This site on a CoA-transferase family III protein poses a problem of mixed chemistry. Hydrophobic patches lie among arginines, aspartates and exposed backbone, so a binder must bury nonpolar surface while still accommodating the polar groups it covers. Here the binder is a 74-residue minibinder. All structures and binding outcomes below come from computation, not from measurement.

Target sequence: MIPRPLEGLLVLDFSQFLSGPYAGLRLADLGARVIKIERLDGGDICRRLYISNMELDGDSTLFHSINRNKESYAVDLKSESDRHKVRKLLSHADIMIQNFRPGVIEKLGFGYEEVKAINPFLIYGSISGYGWDTPLRGRPGQDLLMQAFTGLSWLNRDDAIHRPIPFGLAIADMMTGAHLVQGILAALVRRSVQGTGALVEVNMLESTLDVMQEIWDEKWMPDRCSNEGAGEAESSRWLKGLYPTATGYIALEEMSLYELKKALEAHFSSATINEVTADSIQQLLLTKPADYWCIQLRKAGIACEELLNWEQLLGQEAFRDLNITQNIYRSNGARLTALSCPIRLNGYRLQSSRGAPYIGEHNGAIELEWLSHS

Starting binder: MKILSFDELFEEMKSFLEKNGFELDEEDLEDLKKVVRTYIEYYQGSAGAGYFLREFILIFIDKLIERHNYIDFL

Predicted structure:
């Protein structure tokens, strides 16, 4: 087994729900020891978000997926005794993560300046919704609201009724978590040279805007320099897109209509071959299944893919060859199948198979390890 | 995900909020009915339904915190 790059580092993960916990998960996958600091009563709110029967062993399936490979240290941060214990842990930590609303972590006594005074080598990772130096700082940093504020949902609209459709997954949260990990890793490199900790700050607004770069390129490009007049005639080009067939959709790249016509010419009569248009090709595609057309088009050297549903994806030999799934086990043997870390180092996947912790599962062991001689 | 009626989902969400220490006044309950109605009409049964339900619950909790000056969730 190859030693993972962050082995030996200690992360205190104060974060909740998704963006911060995802960053903590990634650090754990890279080899760091991640201890989740959570409240005694109910723990991370993510544990209880299983209203639709999406739970395993008393915690949401989302919690299991995002908080695997972590330990749990449950505390009452209103208690001075517990705050003292957490300060002792921070004196040993390399990294802290928090994603509370601006002002909250400071009221608890664990803002950056307080933690820096305890441990000047610590890398302090903060996530907020809109940042700290903005009139918007008080707004909720929820993923759906961020999709709305940035206009991201317009990229996934129903053109027939001009209705924006949000993506049904936490894009803003996940991107923000990934950006925090990048910043923390950069700060670790800096610390290895300069010997000091740092404050790493990311926010969901900027993280979401960052992945929308092509939108901003279009908005800021002088539009008078674009195709203002005679563009290439539509009859000479087949547009990139998803096209219906008898049994689903195929994805096709943009290409000359001549190339596409030639690839499919055996499917037209000699009487009509010279009258072939984009419309007649679309009508042809509707006569046979998507997989049939993909085979025909690939034989002609044309890149195409069938639009798979998720059952079809899981059945692909190529999916199984990734070996990206793993079984993770909680300490009592409860099992969840999850995706592994997508990162390989020198050909080996960076992963660990430890299940998500019970609330406070590791309190006793952590106190013995770090707090027994004070 | 299980398909729920309006009454089933409303009671499940109300129970979830109360178990987590939130007291719901009449205005809160009317707002929750609106949330449940929106979820059922536009999102239940679709891909990503679980994401939308969780987001609606979290947004509603933020509204309760602001309206009633609850201490933040830690």
């Amino acid at each position: 087994m190859i030693p993972r790059p962050l082995e030996g580092l200690l992360v205190l993960d104060f974060s909740q729900f998704l963006s911060g916990p995802y960053a903590g998960l990634r650090l754990a996958d890279l080899g760091a020891r991640v201890i989740k600091i959570e409240r005694l009563d109910g723990g991370d709110i993510c544990r209880r978000l299983y209203i639709s029967n999406m739970e395993l062993d008393g915690d949401s399936t989302l919690f299991h997926s995002i908080n695997r490979n972590k330990e749990s240290y449950a505390v009452d941060l209103k208690s001075e005794s517990d705050r003292h214990k957490v300060r002792k842990l921070l004196s040993h930590a390399d990294i802290m993560i928090q994603n509370f609303r601006p002002g909250v972590i400071e009221k608890l006594g664990f803002g950056y300046e307080e933690v820096k005074a305890i441990n000047p080598f610590l890398i302090y990772g903060s996530i907020s919704g809109y940042g700290w130096d903005t009139p918007l700082r008080g707004r909720p940093g929820q993923d759906l609201l961020m999709q709305a504020f940035t206009g991201l949902s317009w990229l996934n609209r129903d053109d027939a009724i001009h209705r924006p459709i949000p993506f049904g997954l936490a894009i803003a949260d996940m991107m923000t978590g990934a950006h925090l990990v990048q910043g923390i890793l950069a700060a670790l490199v800096r610390r290895s040279v300069q010997g000091t900790g740092a404050l790493v700050e990311v926010n969901m607004l900027e993280s979401t805007l960052d992945v929308m770069q092509e939108i901003w390129d279009e908005k800021w490009m002088p539009d008078r320099c674009s195709n203002e007049g005679a563009g290439e005639a539509e009859s000479s080009r087949w547009l990139k897109g998803l096209y219906p067939t008898a049994t689903g959709y195929i994805a096709l790249e943009e290409m000359s209509l001549y190339e596409l016509k030639k690839a499919l010419e055996a499917h037209f009569s000699s009487a009509t071959i010279n009258e072939v248009t984009a419309d007649s090709i679309q009508q042809l595609l509707l006569t046979k299944p998507a997989d049939y057309w993909c085979i025909q088009l690939r034989k002609a050297g044309i890149a195409c893919e069938e639009l798979l549903n998720w059952e079809q994806l899981l059945g692909q030999e190529a999916f199984r060859d990734l070996n990206i799934t793993q079984n993770i086990y909680r300490s009592n043997g409860a099992r969840l199948t999850a995706l592994s870390c997508p990162i390989r180092l020198n050909g080996y996947r960076l992963q660990s198979s430890r299940g998500a912790p019970y609330i406070g599962e590791h309190n006793g062991a952590i106190e013995l390890e770090w707090l027994s001689h004070s | 995900m299980k398909i729920l009626s309006f009454d089933e989902l409303f009671e499940e969400m109300k129970s979830f909020l109360e178990k987590n220490g939130f007291e719901l006044d009449e205005e809160d309950l009317e707002d929750l009915k609106k949330v449940v109605r929106t979820y059922i009409e536009y999102y239940q049964g679709s891909a990503g339904a679980g994401y939308f339900l969780r987001e609606f619950i979290l947004i509603f909790i933020d509204k309760l915190i602001e309206r009633h000056n609850y201490i933040d969730f830690l």

Mutations always refer to the binder, and each variant is built on the best design so far, initially the starting binder.

## Variant 1: K2Q, F16E, I59Y

Lys2 grazes the target's Ser52 and Asn53. Phe16, in the binder's first helix, packs against target Arg48, Leu49 and Ile51, and Ile59, in its third, against target Gln142, Leu144 and Leu145.

This variant is predicted to bind worse and is dropped. Glu16 forms a salt bridge with target Arg48 but gives up the hydrophobic contacts, while Tyr59 loses target Leu144. The new ion pair may not repay the lost packing.

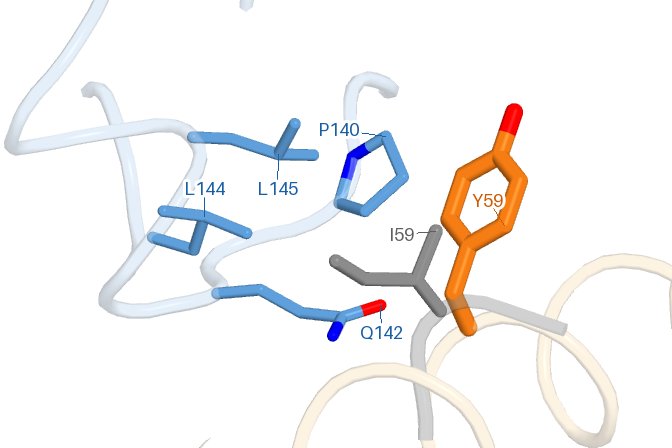
I59Y, with the old side chain gray, the new one orange, and target Pro140, Gln142, Leu144 and Leu145 blue. Each close-up shows one of several predicted models, with close polar atoms joined by dashes; the discussion ignores those that don't recur across predictions.

## Variant 2: E55Q, L74F

Glu55, in the third helix, hydrogen-bonds to the backbone of target Asp143 and Leu144, close to the negative charges of target Asp143 and Asp173. The binder's terminal Leu74 rests on target Phe100.

The computed verdict is a gain, and both mutations are kept. Gln55 preserves the hydrogen bonds without the charge, which plausibly relieves repulsion. Phe74 reaches more of the target, including Ile37, Leu77 and Leu108, and its backbone bonds to target Gln16. Either mutation could be responsible.

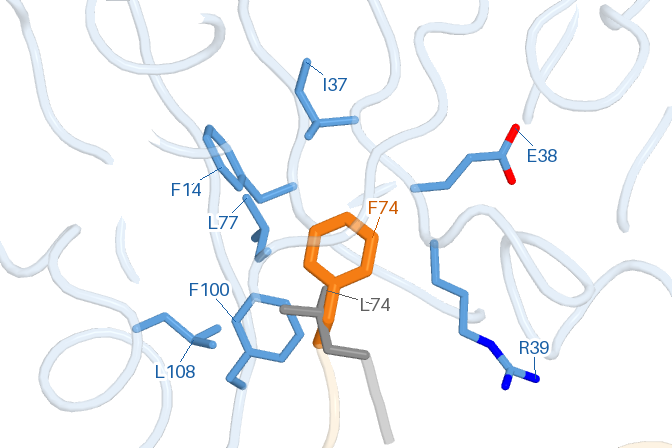
L74F among target Ile37, Arg39, Leu77, Phe100 and Leu108.

## Variant 3: R54L, F74I

Arg54, in the third helix, lies against target Leu49 and Leu62, while Phe74 occupies the patch around target Phe100.

The consequence for complex formation is a predicted loss, so neither mutation stays. The shorter Leu54 misses target Leu62, and Ile74 only brushes target Arg39 and Phe100. Both replacements are hydrophobic, so reach and shape are the likely problem.

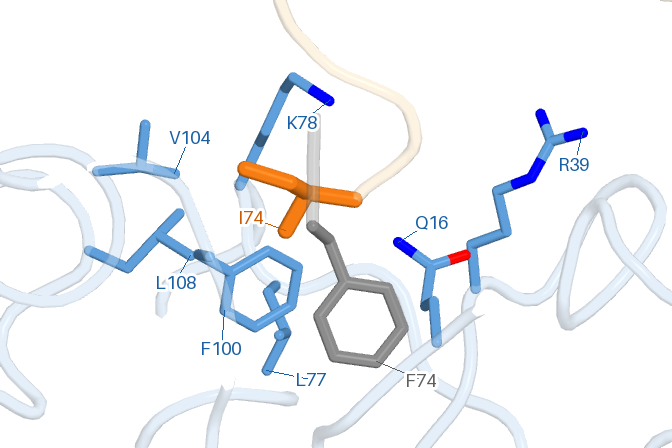
F74I near target Arg39, Leu77, Phe100 and Leu108.

## Variant 4: Q55E, F73L

Gln55 bonds to the backbone of target Asp143 and Leu144. Phe73, in the binder's tail, makes only slight contact with target Arg39.

Together these mutations lower predicted affinity and are discarded. Leu73 adds a backbone hydrogen bond to target Arg39 and packing on target Ile45. Glu55 keeps its bonds but puts a negative charge back near target Asp173, making repulsion the more evident suspect.

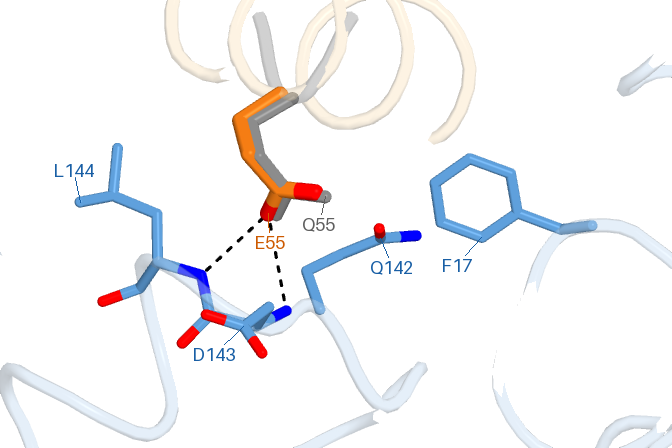
Q55E beside target Gln142, Asp143 and Leu144.

## Variant 5: I59L, D62E

Ile59 contacts target Gln142, Leu144 and Leu145. Further along the same helix, Asp62 pairs with target Arg101, touches target Pro140 and hydrogen-bonds to target Gln142.

In the model, this variant performs worse than the best design so far and is set aside. Leu59 loses target Leu144, and Glu62 keeps the salt bridge but loses the bond to target Gln142. The binder's Gln55 also loses both its backbone partners, suggesting that even conservative swaps can unseat this helix.

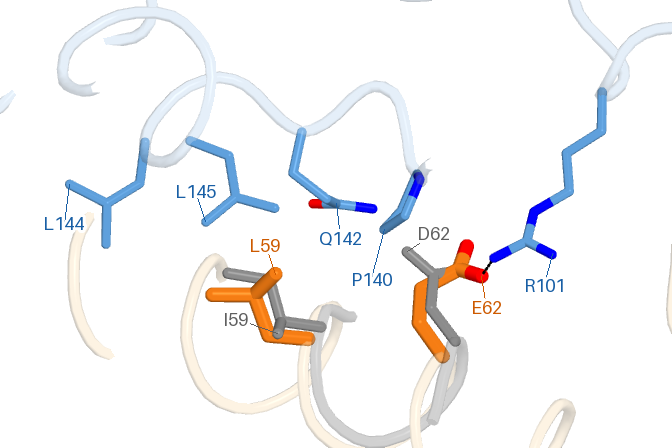
I59L and D62E with target Arg101, Pro140, Gln142, Leu144 and Leu145.

## Variant 6: L4E, L53R, Q55E

Leu4, near the binder's start, skims target Ser52. Leu53, in the third helix, packs on target Ile51, and Gln55 holds the backbone of target Asp143 and Leu144.

The variant is expected to bind far worse, and it is dropped. Glu4 and Arg53 make only marginal contacts, the packing from position 53 on target Ile51 disappears, and Glu55 again approaches target Asp173. Repulsion probably contributes, but the contacts do not explain the size of the loss.

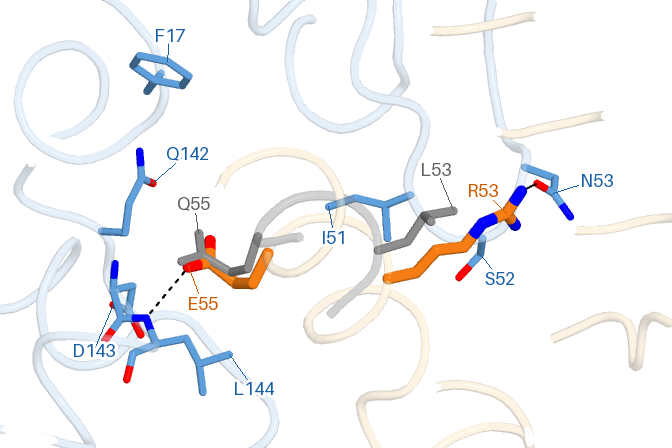
Q55E and L53R with target Ile51, Ser52, Asn53, Asp143 and Leu144.

## Variant 7: D62P, F74Q

Asp62 engages target Arg101, Pro140 and Gln142, and Phe74 covers target Leu77, Phe100 and Leu108.

The predicted verdict is a large loss, so both mutations are rejected. The model finds no reliable binding arrangement from which to read contacts. Proline lacks the backbone NH that a helix needs and cannot form a salt bridge, while glutamine is a poor match for a hydrophobic patch. Either could be costly.

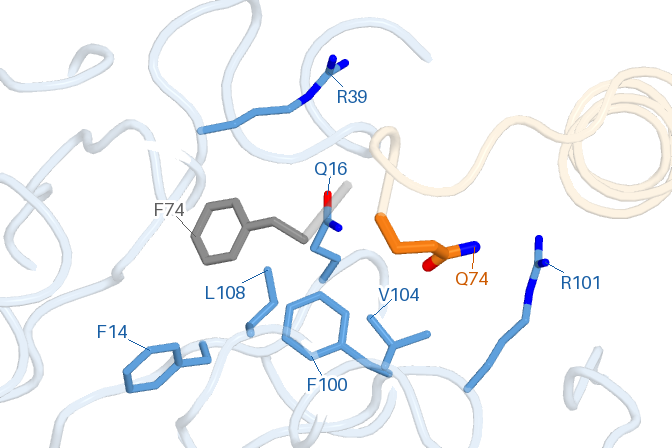
F74Q, overlaid on the earlier design's pose, near target Phe100, Val104 and Leu108.

## Variant 8: M13W, T38V, L53N

Met13 and Thr38, in the binder's first and second helices, have no consistent target contact. Leu53 sits against target Ile51.

Complex formation is predicted to be about the same, and the best design so far stands. Trp13 and Val38 find no lasting partners, and Asn53 only grazes target Ile51. That packing therefore seems dispensable, unless the other mutations compensate.

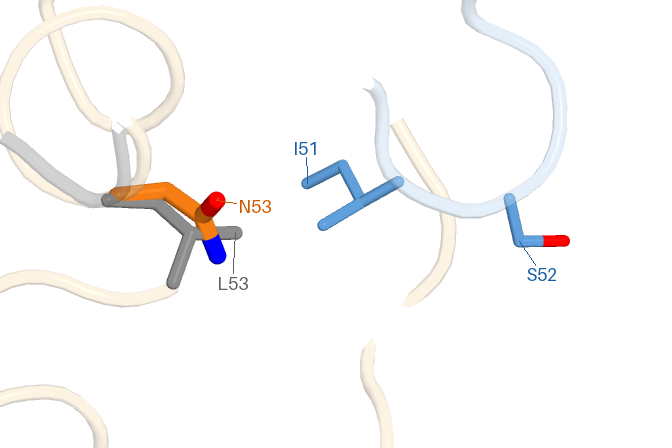
L53N beside target Ile51 and Ser52.

## Variant 9: L17Y, Q55E, F73K

Leu17, in the first helix, has no regular contact with the target. Gln55 bonds to the backbone of target Asp143 and Leu144, and Phe73 brushes target Arg39.

This combination reduces computed affinity and is not kept. Tyr17 gains no steady contact, Lys73 bonds through its backbone to target Arg39, and Glu55 sits near target Asp143 and Asp173. Q55E has now lost alongside three different sets of mutations, which implicates its charge without isolating it.

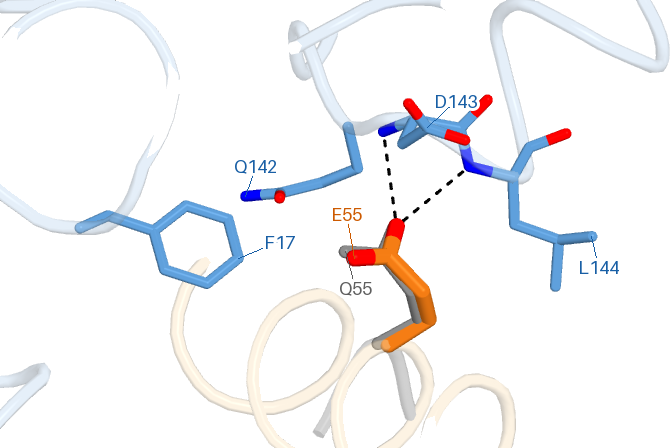
Q55E with target Phe17, Gln142, Asp143 and Leu144.

## Variant 10: Y51S, F52H, L58H

All three positions lie in the third helix. Tyr51 hydrogen-bonds to target Asp143, Gln147 and the Leu144 backbone, and packs along target Gly168, Leu169 and Ala170. Phe52 covers target Pro166 and Gly168, and Leu58 meets target Phe17 and Leu49.

The variant's predicted performance is far below that of the best design so far, and it is discarded. No dependable pose emerges. Serine is probably too short to replace tyrosine, and the histidines bring polarity to largely nonpolar surfaces.

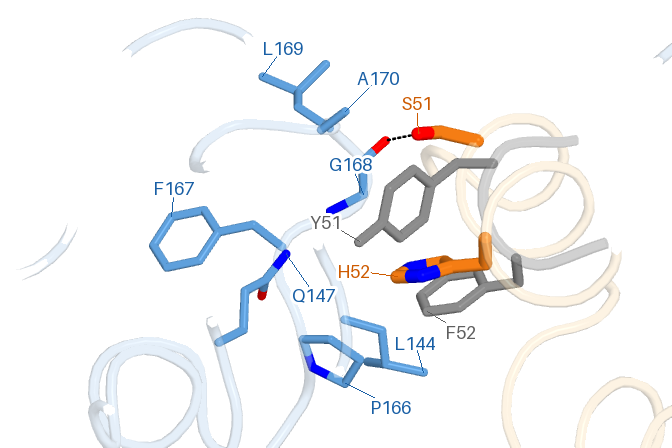
Y51S and F52H near target Leu144, Gln147, Pro166 and Gly168.

## Variant 11: E12S, A47W, Y51E

Glu12, in the first helix, lightly touches target Ser52, and the loop residue Ala47 has no stable partner. Tyr51 supplies both ring packing and hydrogen bonds around target Asp143.

This variant is predicted to bind far worse and is rejected. The model cannot place it with confidence. Glu51 would remove the ring and bring a negative charge toward target Asp143, a plausible cause, although the bulky Trp47 could also interfere.

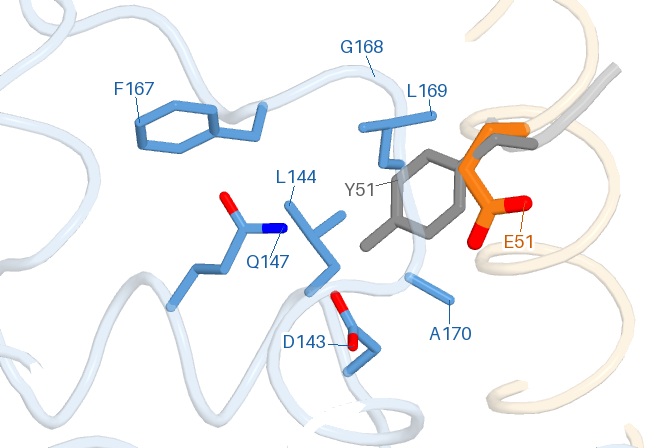
Y51E near target Asp143, Leu144, Gln147 and Gly168.

## Variant 12: G48S, F73Y

Gly48, in the loop before the third helix, skims target Gly168. Phe73 has only a light contact with target Arg39.

The modelled verdict is a gain, and both mutations are carried forward. Tyr73 hydrogen-bonds to target Arg39, while Ser48 still only skims target Gly168. The added hydroxyl at 73 may help, or serine may stiffen the loop at 48; this pair cannot separate the two.

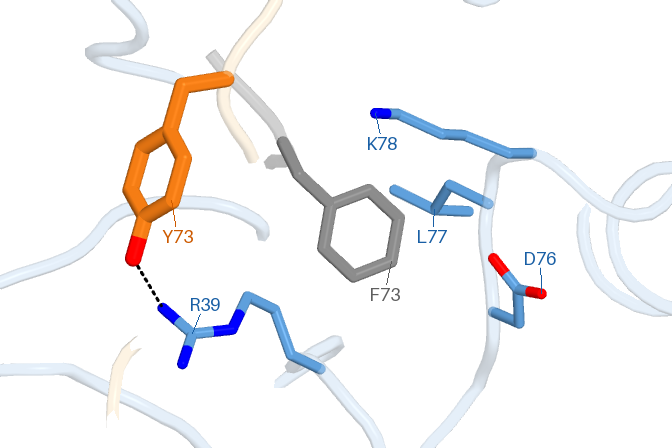
F73Y with target Arg39, Asp76, Leu77 and Lys78.

## Variant 13: N20D, K63L, F74L

Asn20, in the first helix, grazes target Arg39 and Ile45. Lys63, in the third, has no lasting target contact. Phe74 now packs only on target Phe100.

The result is a predicted gain in complex formation, and all three mutations are kept. Asp20 forms salt bridges with target Arg39 and Arg48, a likely benefit that, unlike F16E, sacrifices no aromatic ring. Leu63 has no steady partner. Leu74 packs on target Lys78, Phe100 and Leu108 and bonds through its backbone to target Gln16, while the binder's Tyr73 loses its bond to target Arg39. Leucine's return suggests that phenylalanine is not essential at 74.

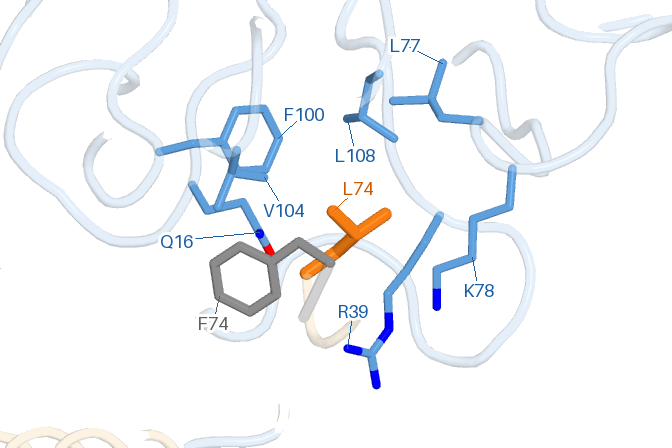
F74L among target Gln16, Lys78, Phe100 and Leu108.

## Variant 14: F52N, L58E, I61Y

In the third helix, Phe52 packs on target Leu144, Pro166 and Gly168, Leu58 rests on target Phe17 and Leu49, and Ile61 brushes target Ile45.

These mutations sharply lower predicted affinity and are dropped. No trustworthy pose is found. Burying asparagine and glutamate against hydrophobic surfaces is probably expensive, and Tyr61 may add crowding.

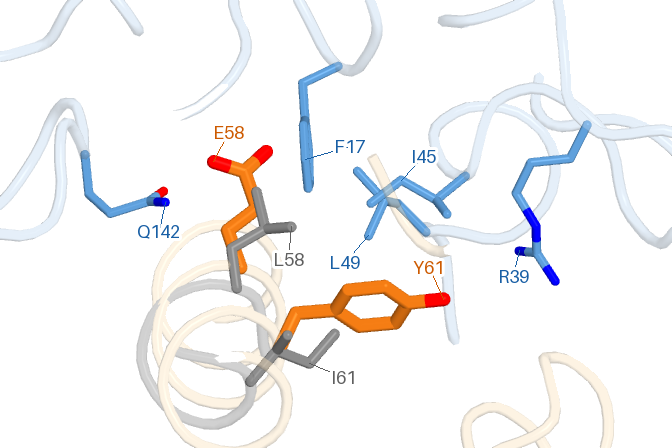
L58E and I61Y near target Phe17, Arg39, Ile45 and Leu49.

## What the target asks of a binder

Variant 13 is the best design overall and is predicted to bind far better than the start, with a confidently modelled interface. It carries N20D, G48S, E55Q, K63L and F73Y.

Final binder: MKILSFDELFEEMKSFLEKDGFELDEEDLEDLKKVVRTYIEYYQGSASAGYFLRQFILIFIDLLIERHNYIDYL

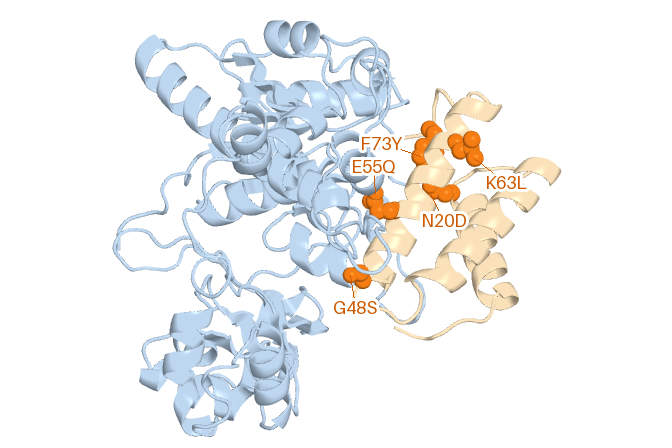
The final complex, with the target pale blue, the binder pale orange and side chains that differ from the start as orange spheres.

The predictions favor an interface carried by the binder's third helix: Tyr51 for ring packing and hydrogen bonds, hydrophobic Phe52, Leu58 and Ile59, a long Arg54, and Asp62 beside target Gln142. Position 55 appears to need a neutral hydrogen-bonding side chain near target Asp143 and Asp173.

Around this core, they favor Phe16 on target Leu49, an aspartate at 20 between target Arg39 and Arg48, and leucine or phenylalanine at 74 against target Phe100. Ser48 and Tyr73 help as a pair in the model. They disfavor glutamate at 51 or 55, polar replacements at 16, 52, 58 or 74, and proline at 62. Because mutations always come in groups, each single-position preference remains an inference.